Client: The target is an HTH HARE-type domain-containing protein from the Parcubacteria group, possibly just one domain of it. Where does my nanobody sit on it?

Consultant: Across a helical patch and a neighbouring stretch of strand and loop. Every structure and outcome here is computed, and none is measured.

Client: The target sequence is: MNKQAEGLVNQIKGLIDELAQMTDSSSKKVNSKGASTVEKTKGAIGGLNILLKEGFFDTPQDLSSVLKKLQEIGRYYPRPSVAMNLLNLTKKRILTRIKNKTTKGWQYVIHK

The starting nanobody is: EVQLVESGGGLVQAGGSLRLSCVASGIDIKYDTLAWYRQPPGNERDWVATITVEGTTYADSVKGRFTVSRDNAKNTLYLQMNSLEPEDTATYYCWDENRVIWGQGTLVTVSS

The two are predicted to dock like this:
């Protein structure tokens, strides 16, 4: 198994763990402040890993598109938290950043 | 060293005004997407205002009262806050979206 395949397997295992935690959280009643804080801090990477598995980043996506897609799958995270996690995925060479010449913003796409 | 440093916070009476500054060093903010966020005591960090090369946007709660601007010569982002209300009490943070960095924050307290 090459290094790229090993990396993907590890990401999938992480996604399974995140999904399991979310299923438990959605079945529990918690105060909105505490539940919101934990989910937003920890769950942002979990949501992004779901989008990675679904092939969302096979085409370049800007931060707004990522946030919208996360919302469509029921995941609501602060914009800076998603931005920080996207940057971290770029540092890990899971994604790469492409600068949009017109908007000057970043687009994120799977690293090849 | 790359930094964003906020200043201008303090204690102000309801109905009063303050101008916050965020001075950037080690980076050039001229074309960056910049934003102000605020964190009320015991609460999550909320979006306040954004400035891009294309324009400005504001949270509904501050429209008509707050104005975000930048001075590229001084490498500084501003937030002019008018008609302050006790609900505006928070630590205010400067955010550079392109660089994915926060400032250290400046406290604004609005007394009734």
């Amino acid at each position: 198994m090459n290094k790229q395949a090993e990396g993907l397997v590890n990401q999938i295992k992480g996604l399974i763990d995140e999904l399991a935690q979310m299923t438990d959280s959605s079945s529990k009643k918690v105060n909105s402040k505490g539940a919101s804080t934990v989910e937003k801090t920890k769950g942002a990477i979990g949501g992004l890993n779901i989008l990675l598995k679904e092939g969302f980043f096979d085409t370049p996506q800007d931060l707004s598109s990522v946030l919208k897609k996360l919302q469509e799958i029921g995941r609501y995270y602060p914009r800076p938290s998603v931005a920080m996690n996207l940057l971290n995925l770029t540092k890990k060479r899971i994604l790469t950043r492409i600068k949009n010449k017109t908007t000057k913003g970043w687009q994120y796409v799977i690293h090849k | 060293e790359v930094q964003l440093v906020e200043s201008g916070g303090g204690l102000v009476q309801a109905g009063g005004s303050l101008r916050l500054s965020c001075v950037a060093s080690g980076i050039d903010i001229k074309y960056d997407t910049l934003a102000w966020y605020r964190q009320p005591p015991g609460n999550e960090r909320d979006w306040v205002a954004t400035i891009t090369v294309e324009g400005t946007t504001y949270a509904d709660s501050v429209k008509g009262r707050f104005t975000v601007s930048r001075d590229n010569a001084k490498n500084t982002l501003y937030l002019q806050m008018n008609s302050l209300e006790p609900e505006d009490t928070a630590t205010y943070y400067c955010w550079d979206e392109n660089r994915v960095i926060w400032g250290q924050g400046t406290l604004v307290t609005v007394s009734s």

Which residues meet?

Consultant: Numbering sequentially along each chain, with no antibody scheme, the binder's Tyr37, Trp95 and Trp102 gather around target Pro80, and Trp95 also reaches Ala83. Binder Val100 rests on target Met84 and Leu87. Binder Glu97 lies against target Leu63 and forms a salt bridge with Arg79, while binder Asn98 hydrogen-bonds to the target backbone at Lys104 and, through its own backbone, to Trp106. Each round changes the binder and is compared with the reference, the best design so far.

Client: What comes of aspartate 28 to threonine in CDR1, with arginine 99 to aspartate in CDR3?

Consultant: Predicted affinity increases, making this the reference. Neither position holds a steady contact before or after, but the pose shifts and binder Tyr31 settles against target Lys104. Losing an arginine may suit a site rich in positive charge, though the two changes can't be separated.

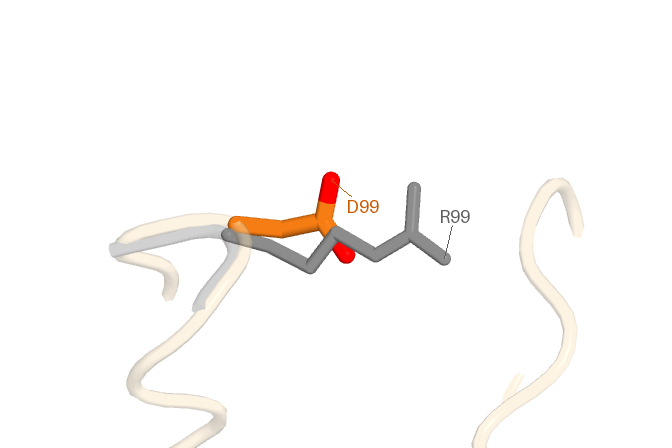
Arginine 99 to aspartate, overlaid on the new pose, with the old side chain gray, the new one orange and no target residue (blue in the close-ups) near enough to draw. Each close-up shows one of several predicted models, with close polar atoms joined by dashes; the discussion ignores those that don't recur across predictions.

Client: And tyrosine 31 to tryptophan with tryptophan 95 to arginine?

Consultant: Predicted affinity decreases sharply. Tyr31 lies on target Lys104 and Trp95 on Pro80 in the reference, but the variant has no reliable placement. Arginine may be unwelcome so near target Arg79, although either change could be responsible.

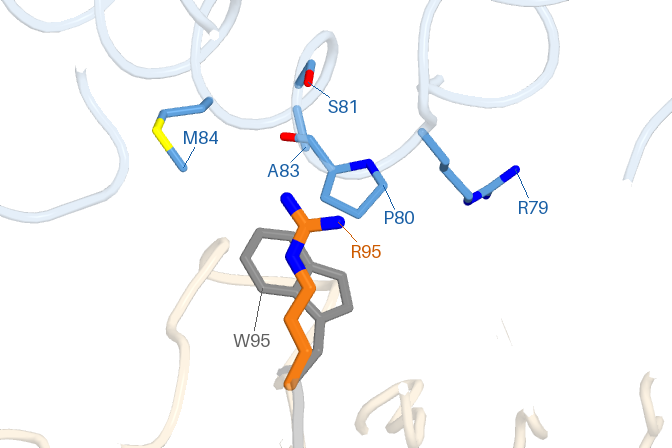
Tryptophan 95 to arginine, overlaid on the earlier pose, near target Arg79, Pro80 and Ala83.

Client: How about tryptophan 95 to isoleucine alone?

Consultant: There is a large decrease in predicted affinity, again without a dependable pose. Isoleucine is hydrophobic but lacks the broad aromatic face that probably suits the ring of target Pro80.

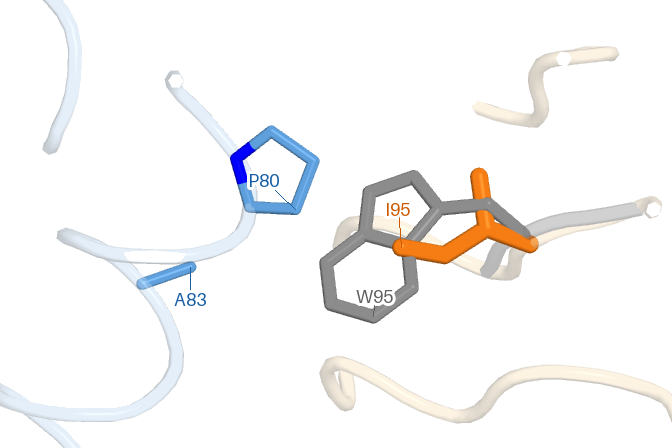
Tryptophan 95 to isoleucine, overlaid on the earlier pose, near target Pro80 and Ala83.

Client: What about asparagine 98 to glutamate, in CDR3?

Consultant: Predicted affinity decreases. Glu98 keeps the backbone hydrogen bond to target Trp106 and leans on that residue, but the bond to the Lys104 backbone disappears as the pose moves. Asparagine's amide can donate a hydrogen bond and a carboxylate cannot, which may explain the loss.

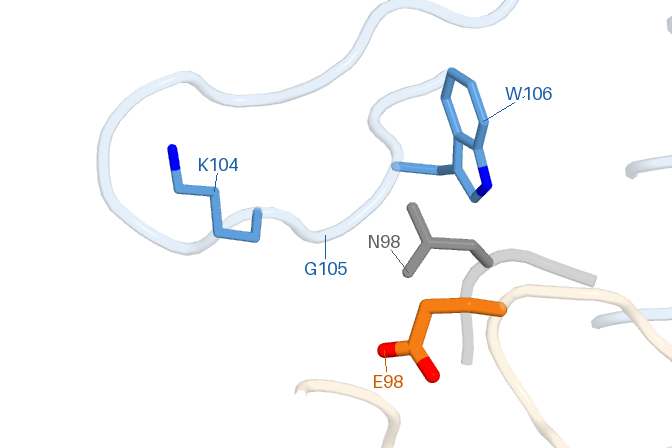
Asparagine 98 to glutamate beside target Lys104, Gly105 and Trp106.

Client: Tryptophan 95 to valine?

Consultant: Predicted affinity decreases steeply, and the binder finds no convincing position. Valine presumably offers too little surface to cover target Pro80 as tryptophan does.

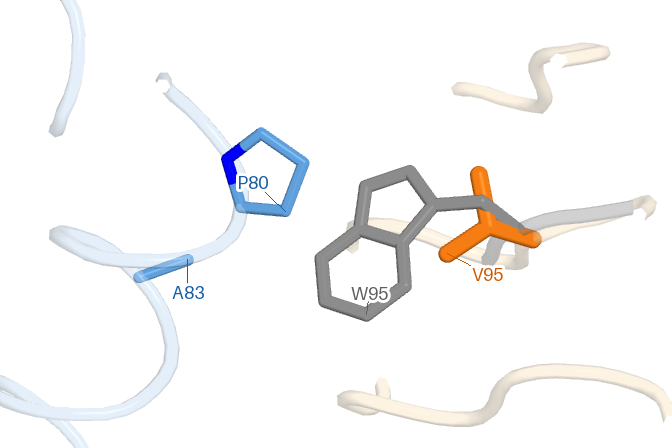
Tryptophan 95 to valine, overlaid on the earlier pose, near target Pro80 and Ala83.

Client: What does glutamate 97 to aspartate do, in CDR3?

Consultant: It brings a large decrease in predicted affinity. The salt bridge to target Arg79 survives, but contact with Leu63 is lost, and the shifted pose brings binder Trp95 against target Ala83. Charge alone seems insufficient, with glutamate's extra carbon probably letting it reach both partners.

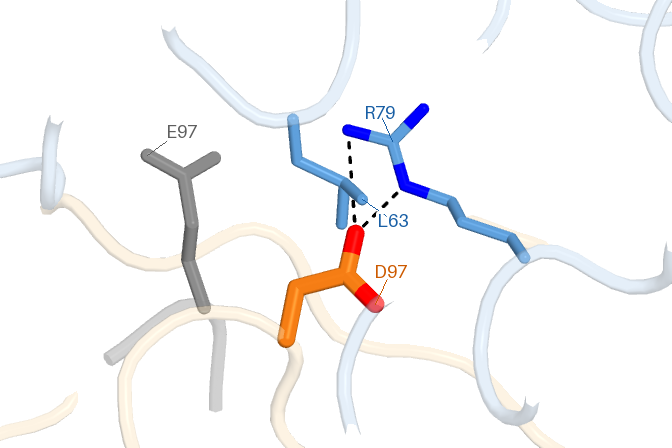
Glutamate 97 to aspartate beside target Leu63 and Arg79.

Client: And glutamate 54 to leucine, in CDR2?

Consultant: Predicted affinity increases, so Leu54 joins the reference. Glu54 has no lasting contact, and leucine only grazes target Thr103 in an adjusted pose. So faint a touch doesn't really explain the gain.

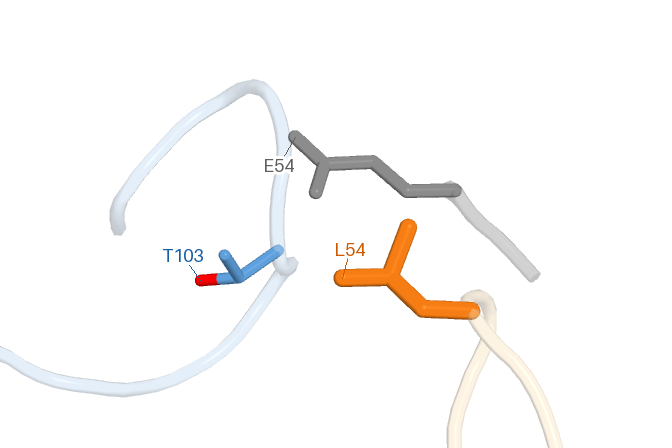
Glutamate 54 to leucine beside target Thr103.

Client: Tyrosine 31 to aspartate?

Consultant: With this change predicted affinity increases, and Asp31 is carried forward. The pose moves, yet both side chains rest against target Lys104. A negative charge plausibly suits that lysine, although no salt bridge appears.

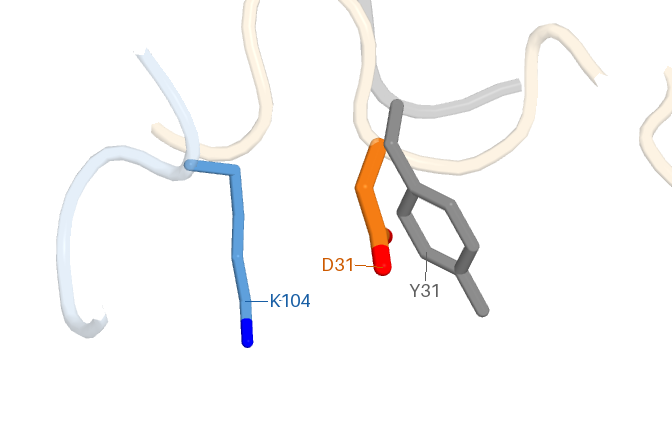
Tyrosine 31 to aspartate beside target Lys104.

Client: How does glutamate 97 to alanine fare with asparagine 98 to tryptophan?

Consultant: Predicted affinity decreases greatly, and no trustworthy pose emerges. Alanine cannot pair with target Arg79, and bulky tryptophan replaces the amide that bonds to the Lys104 backbone. Either could be the cause.

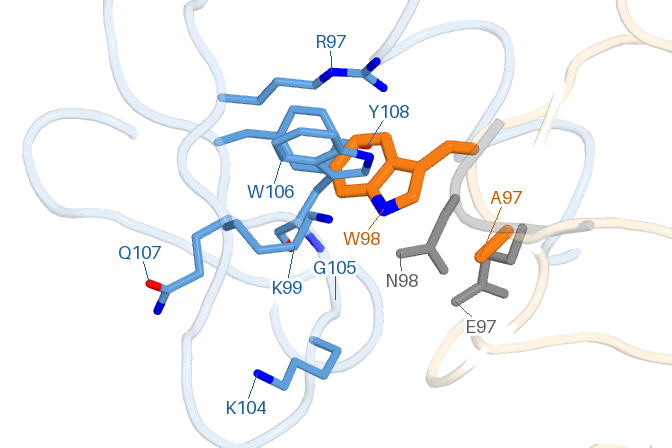
Asparagine 98 to tryptophan and glutamate 97 to alanine, overlaid on the earlier pose, near target Lys104, Gly105 and Trp106.

Client: What about valine 53 to threonine with leucine 54 to methionine, both in CDR2?

Consultant: The pair decreases predicted affinity. Val53 nestles against target Thr103 and Lys104. In the shifted pose, Thr53 keeps the lysine contact but meets Thr103 through a hydrogen bond to its backbone, while Met54 loses leucine's light touch. The new bond apparently doesn't make up for what is lost.

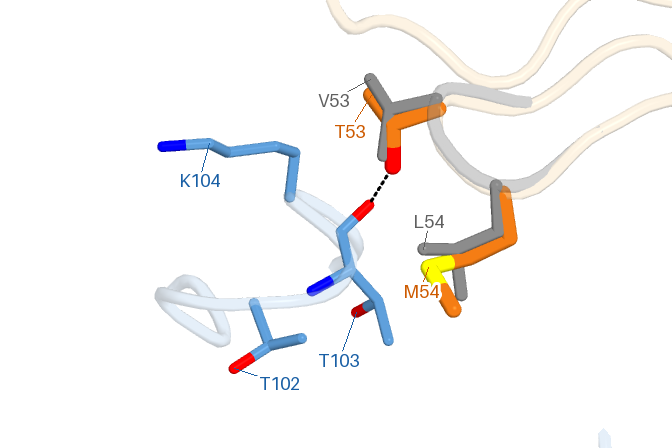
Valine 53 to threonine and leucine 54 to methionine, overlaid on the new pose, near target Thr102, Thr103 and Lys104.

Client: Aspartate 31 to glycine with asparagine 98 to aspartate?

Consultant: Predicted affinity decreases by a wide margin. Asp98 gains a salt bridge to target Lys99, forms backbone hydrogen bonds to target Arg97 and Trp106, and lies against Trp106, but loses the bond to Lys104. Gly31 hardly reaches that lysine, and binder Val53 comes off the target. The rearrangement seems to sacrifice the hold around Lys104, though neither change can be singled out.

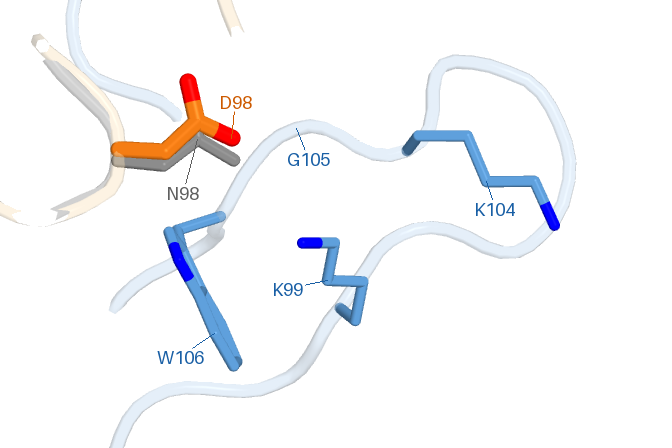
Asparagine 98 to aspartate beside target Lys99, Lys104 and Trp106.

Client: And valine 53 to aspartate with leucine 54 to histidine?

Consultant: A steep decrease in predicted affinity follows. The binder shifts, Asp53 leaves target Thr103 and only brushes Lys104, and His54 holds no steady contact. A nearby lysine evidently doesn't guarantee that an acid will help.

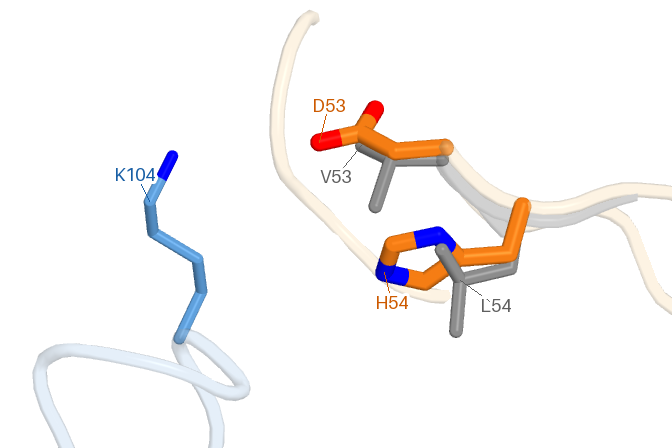
Valine 53 to aspartate and leucine 54 to histidine, overlaid on the new pose, near target Lys104.

Client: Valine 53 to lysine by itself?

Consultant: Predicted affinity decreases sharply. Valine's contacts with target Thr103 and Lys104 give way to a glancing one with Thr102 as the pose moves. A long, positive side chain probably sits poorly beside the target's lysine.

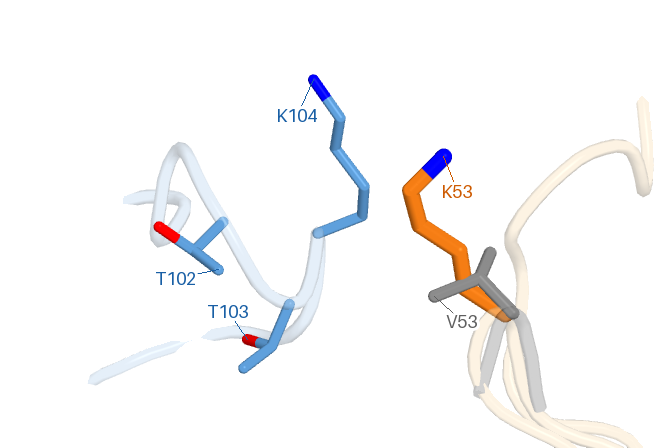
Valine 53 to lysine, overlaid on the new pose, near target Thr102, Thr103 and Lys104.

Client: Valine 53 to glutamine?

Consultant: Here predicted affinity decreases, though less than with lysine. The pose shifts and glutamine merely skims target Thr102, Thr103 and Lys104. Even without a charge, a long polar side chain seems unable to match valine's compact fit.

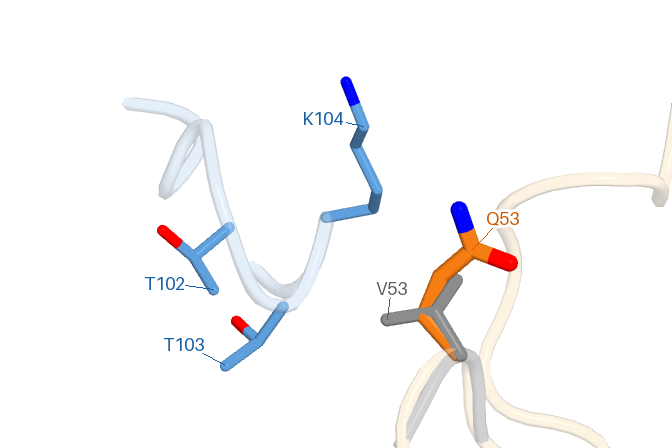
Valine 53 to glutamine, overlaid on the new pose, near target Thr102, Thr103 and Lys104.

Client: What happens with aspartate 31 to arginine and leucine 54 to arginine?

Consultant: Together they greatly decrease predicted affinity. Arg31 still lies against target Lys104, but Arg54 has no stable contact and binder Val53 loses its hold, while binder Trp95 and Val100 move onto target Ala83. Repulsion from the target's lysines is a reasonable guess, without pinning it on either arginine.

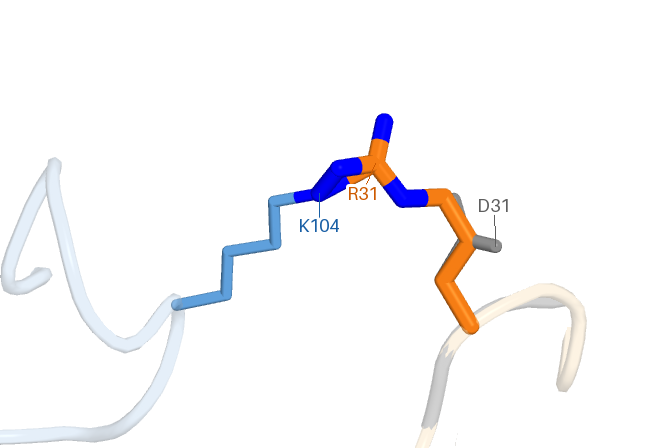
Aspartate 31 to arginine, overlaid on the new pose, near target Lys104.

Client: Glutamate 97 to arginine?

Consultant: Predicted affinity decreases heavily, leaving no credible pose. The change swaps the salt-bridge partner of target Arg79 for a like charge, which probably repels it and disrupts the packing on Leu63 too.

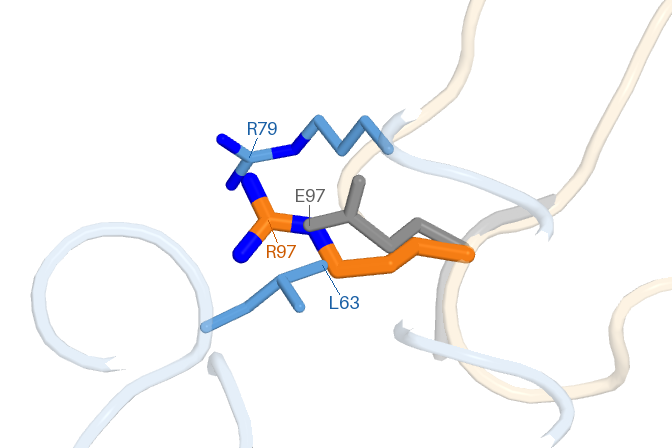
Glutamate 97 to arginine, overlaid on the earlier pose, near target Leu63 and Arg79.

Client: Valine 53 to serine?

Consultant: The result is a decrease in predicted affinity. In a shifted pose, serine hydrogen-bonds to the backbone of target Thr103 but gives up valine's packing on Thr103 and Lys104. As with threonine, a hydroxyl seems a poor trade for nonpolar contact.

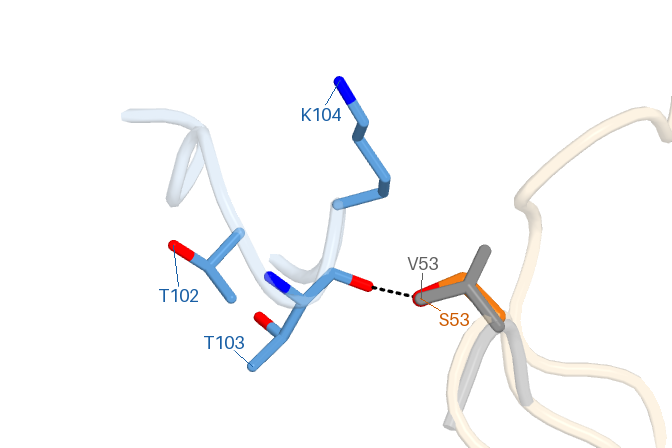
Valine 53 to serine, overlaid on the new pose, near target Thr102, Thr103 and Lys104.

Client: And tryptophan 95 to leucine?

Consultant: Predicted affinity decreases greatly. Leucine does stay on target Pro80, and the altered pose adds a salt bridge from binder Asp99 to target Arg97 and puts binder Val100 against target Ala83. These apparently cannot replace the large aromatic ring.

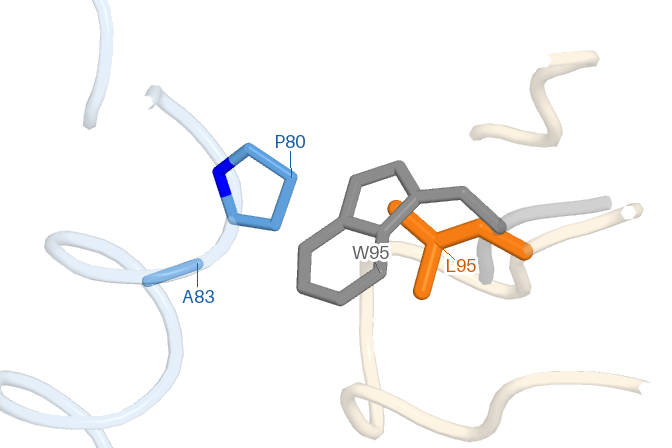
Tryptophan 95 to leucine beside target Pro80 and Ala83.

Client: Which design comes out best overall?

Consultant: The one combining aspartate 28 to threonine, tyrosine 31 to aspartate, glutamate 54 to leucine and arginine 99 to aspartate. Its predicted affinity is far above that of the start. Its interface is confidently modelled and also places framework Glu44 against target Lys28 and Lys29.

Its sequence is: EVQLVESGGGLVQAGGSLRLSCVASGITIKDDTLAWYRQPPGNERDWVATITVLGTTYADSVKGRFTVSRDNAKNTLYLQMNSLEPEDTATYYCWDENDVIWGQGTLVTVSS

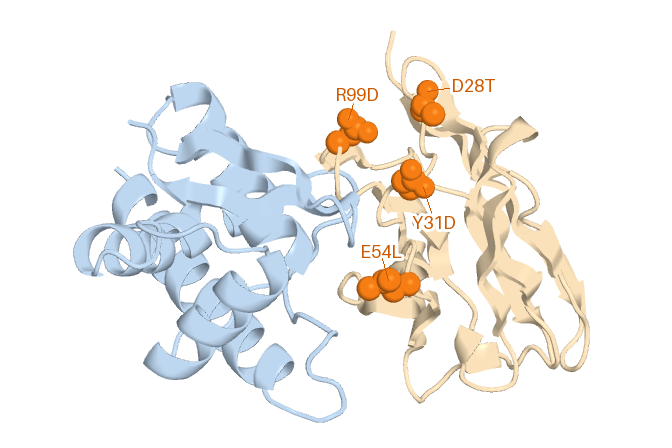
The whole final complex, with the target pale blue, the binder pale orange and side chains differing from the start as orange spheres.

Client: So what does this target want from a binder?

Consultant: The predictions favor aromatic cover for target Pro80, from binder Trp95 alongside Tyr37 and Trp102, with binder Val100 on target Met84 and Leu87. Of those four, only Trp95 is tested. They favor glutamate at binder position 97, long enough to reach target Leu63 while pairing with Arg79, and asparagine at 98 to bond with the target backbone. Around target Thr103 and Lys104, they prefer compact, nonpolar Val53, with Asp31 and Leu54 nearby.

They argue against smaller aliphatic residues at binder position 95, shortening or reversing the charge at 97, acids at 98, polar or charged residues at 53, and added positive charge facing the target's basic side chains. A new hydrogen bond or salt bridge is not expected to pay when it comes at the cost of these core contacts.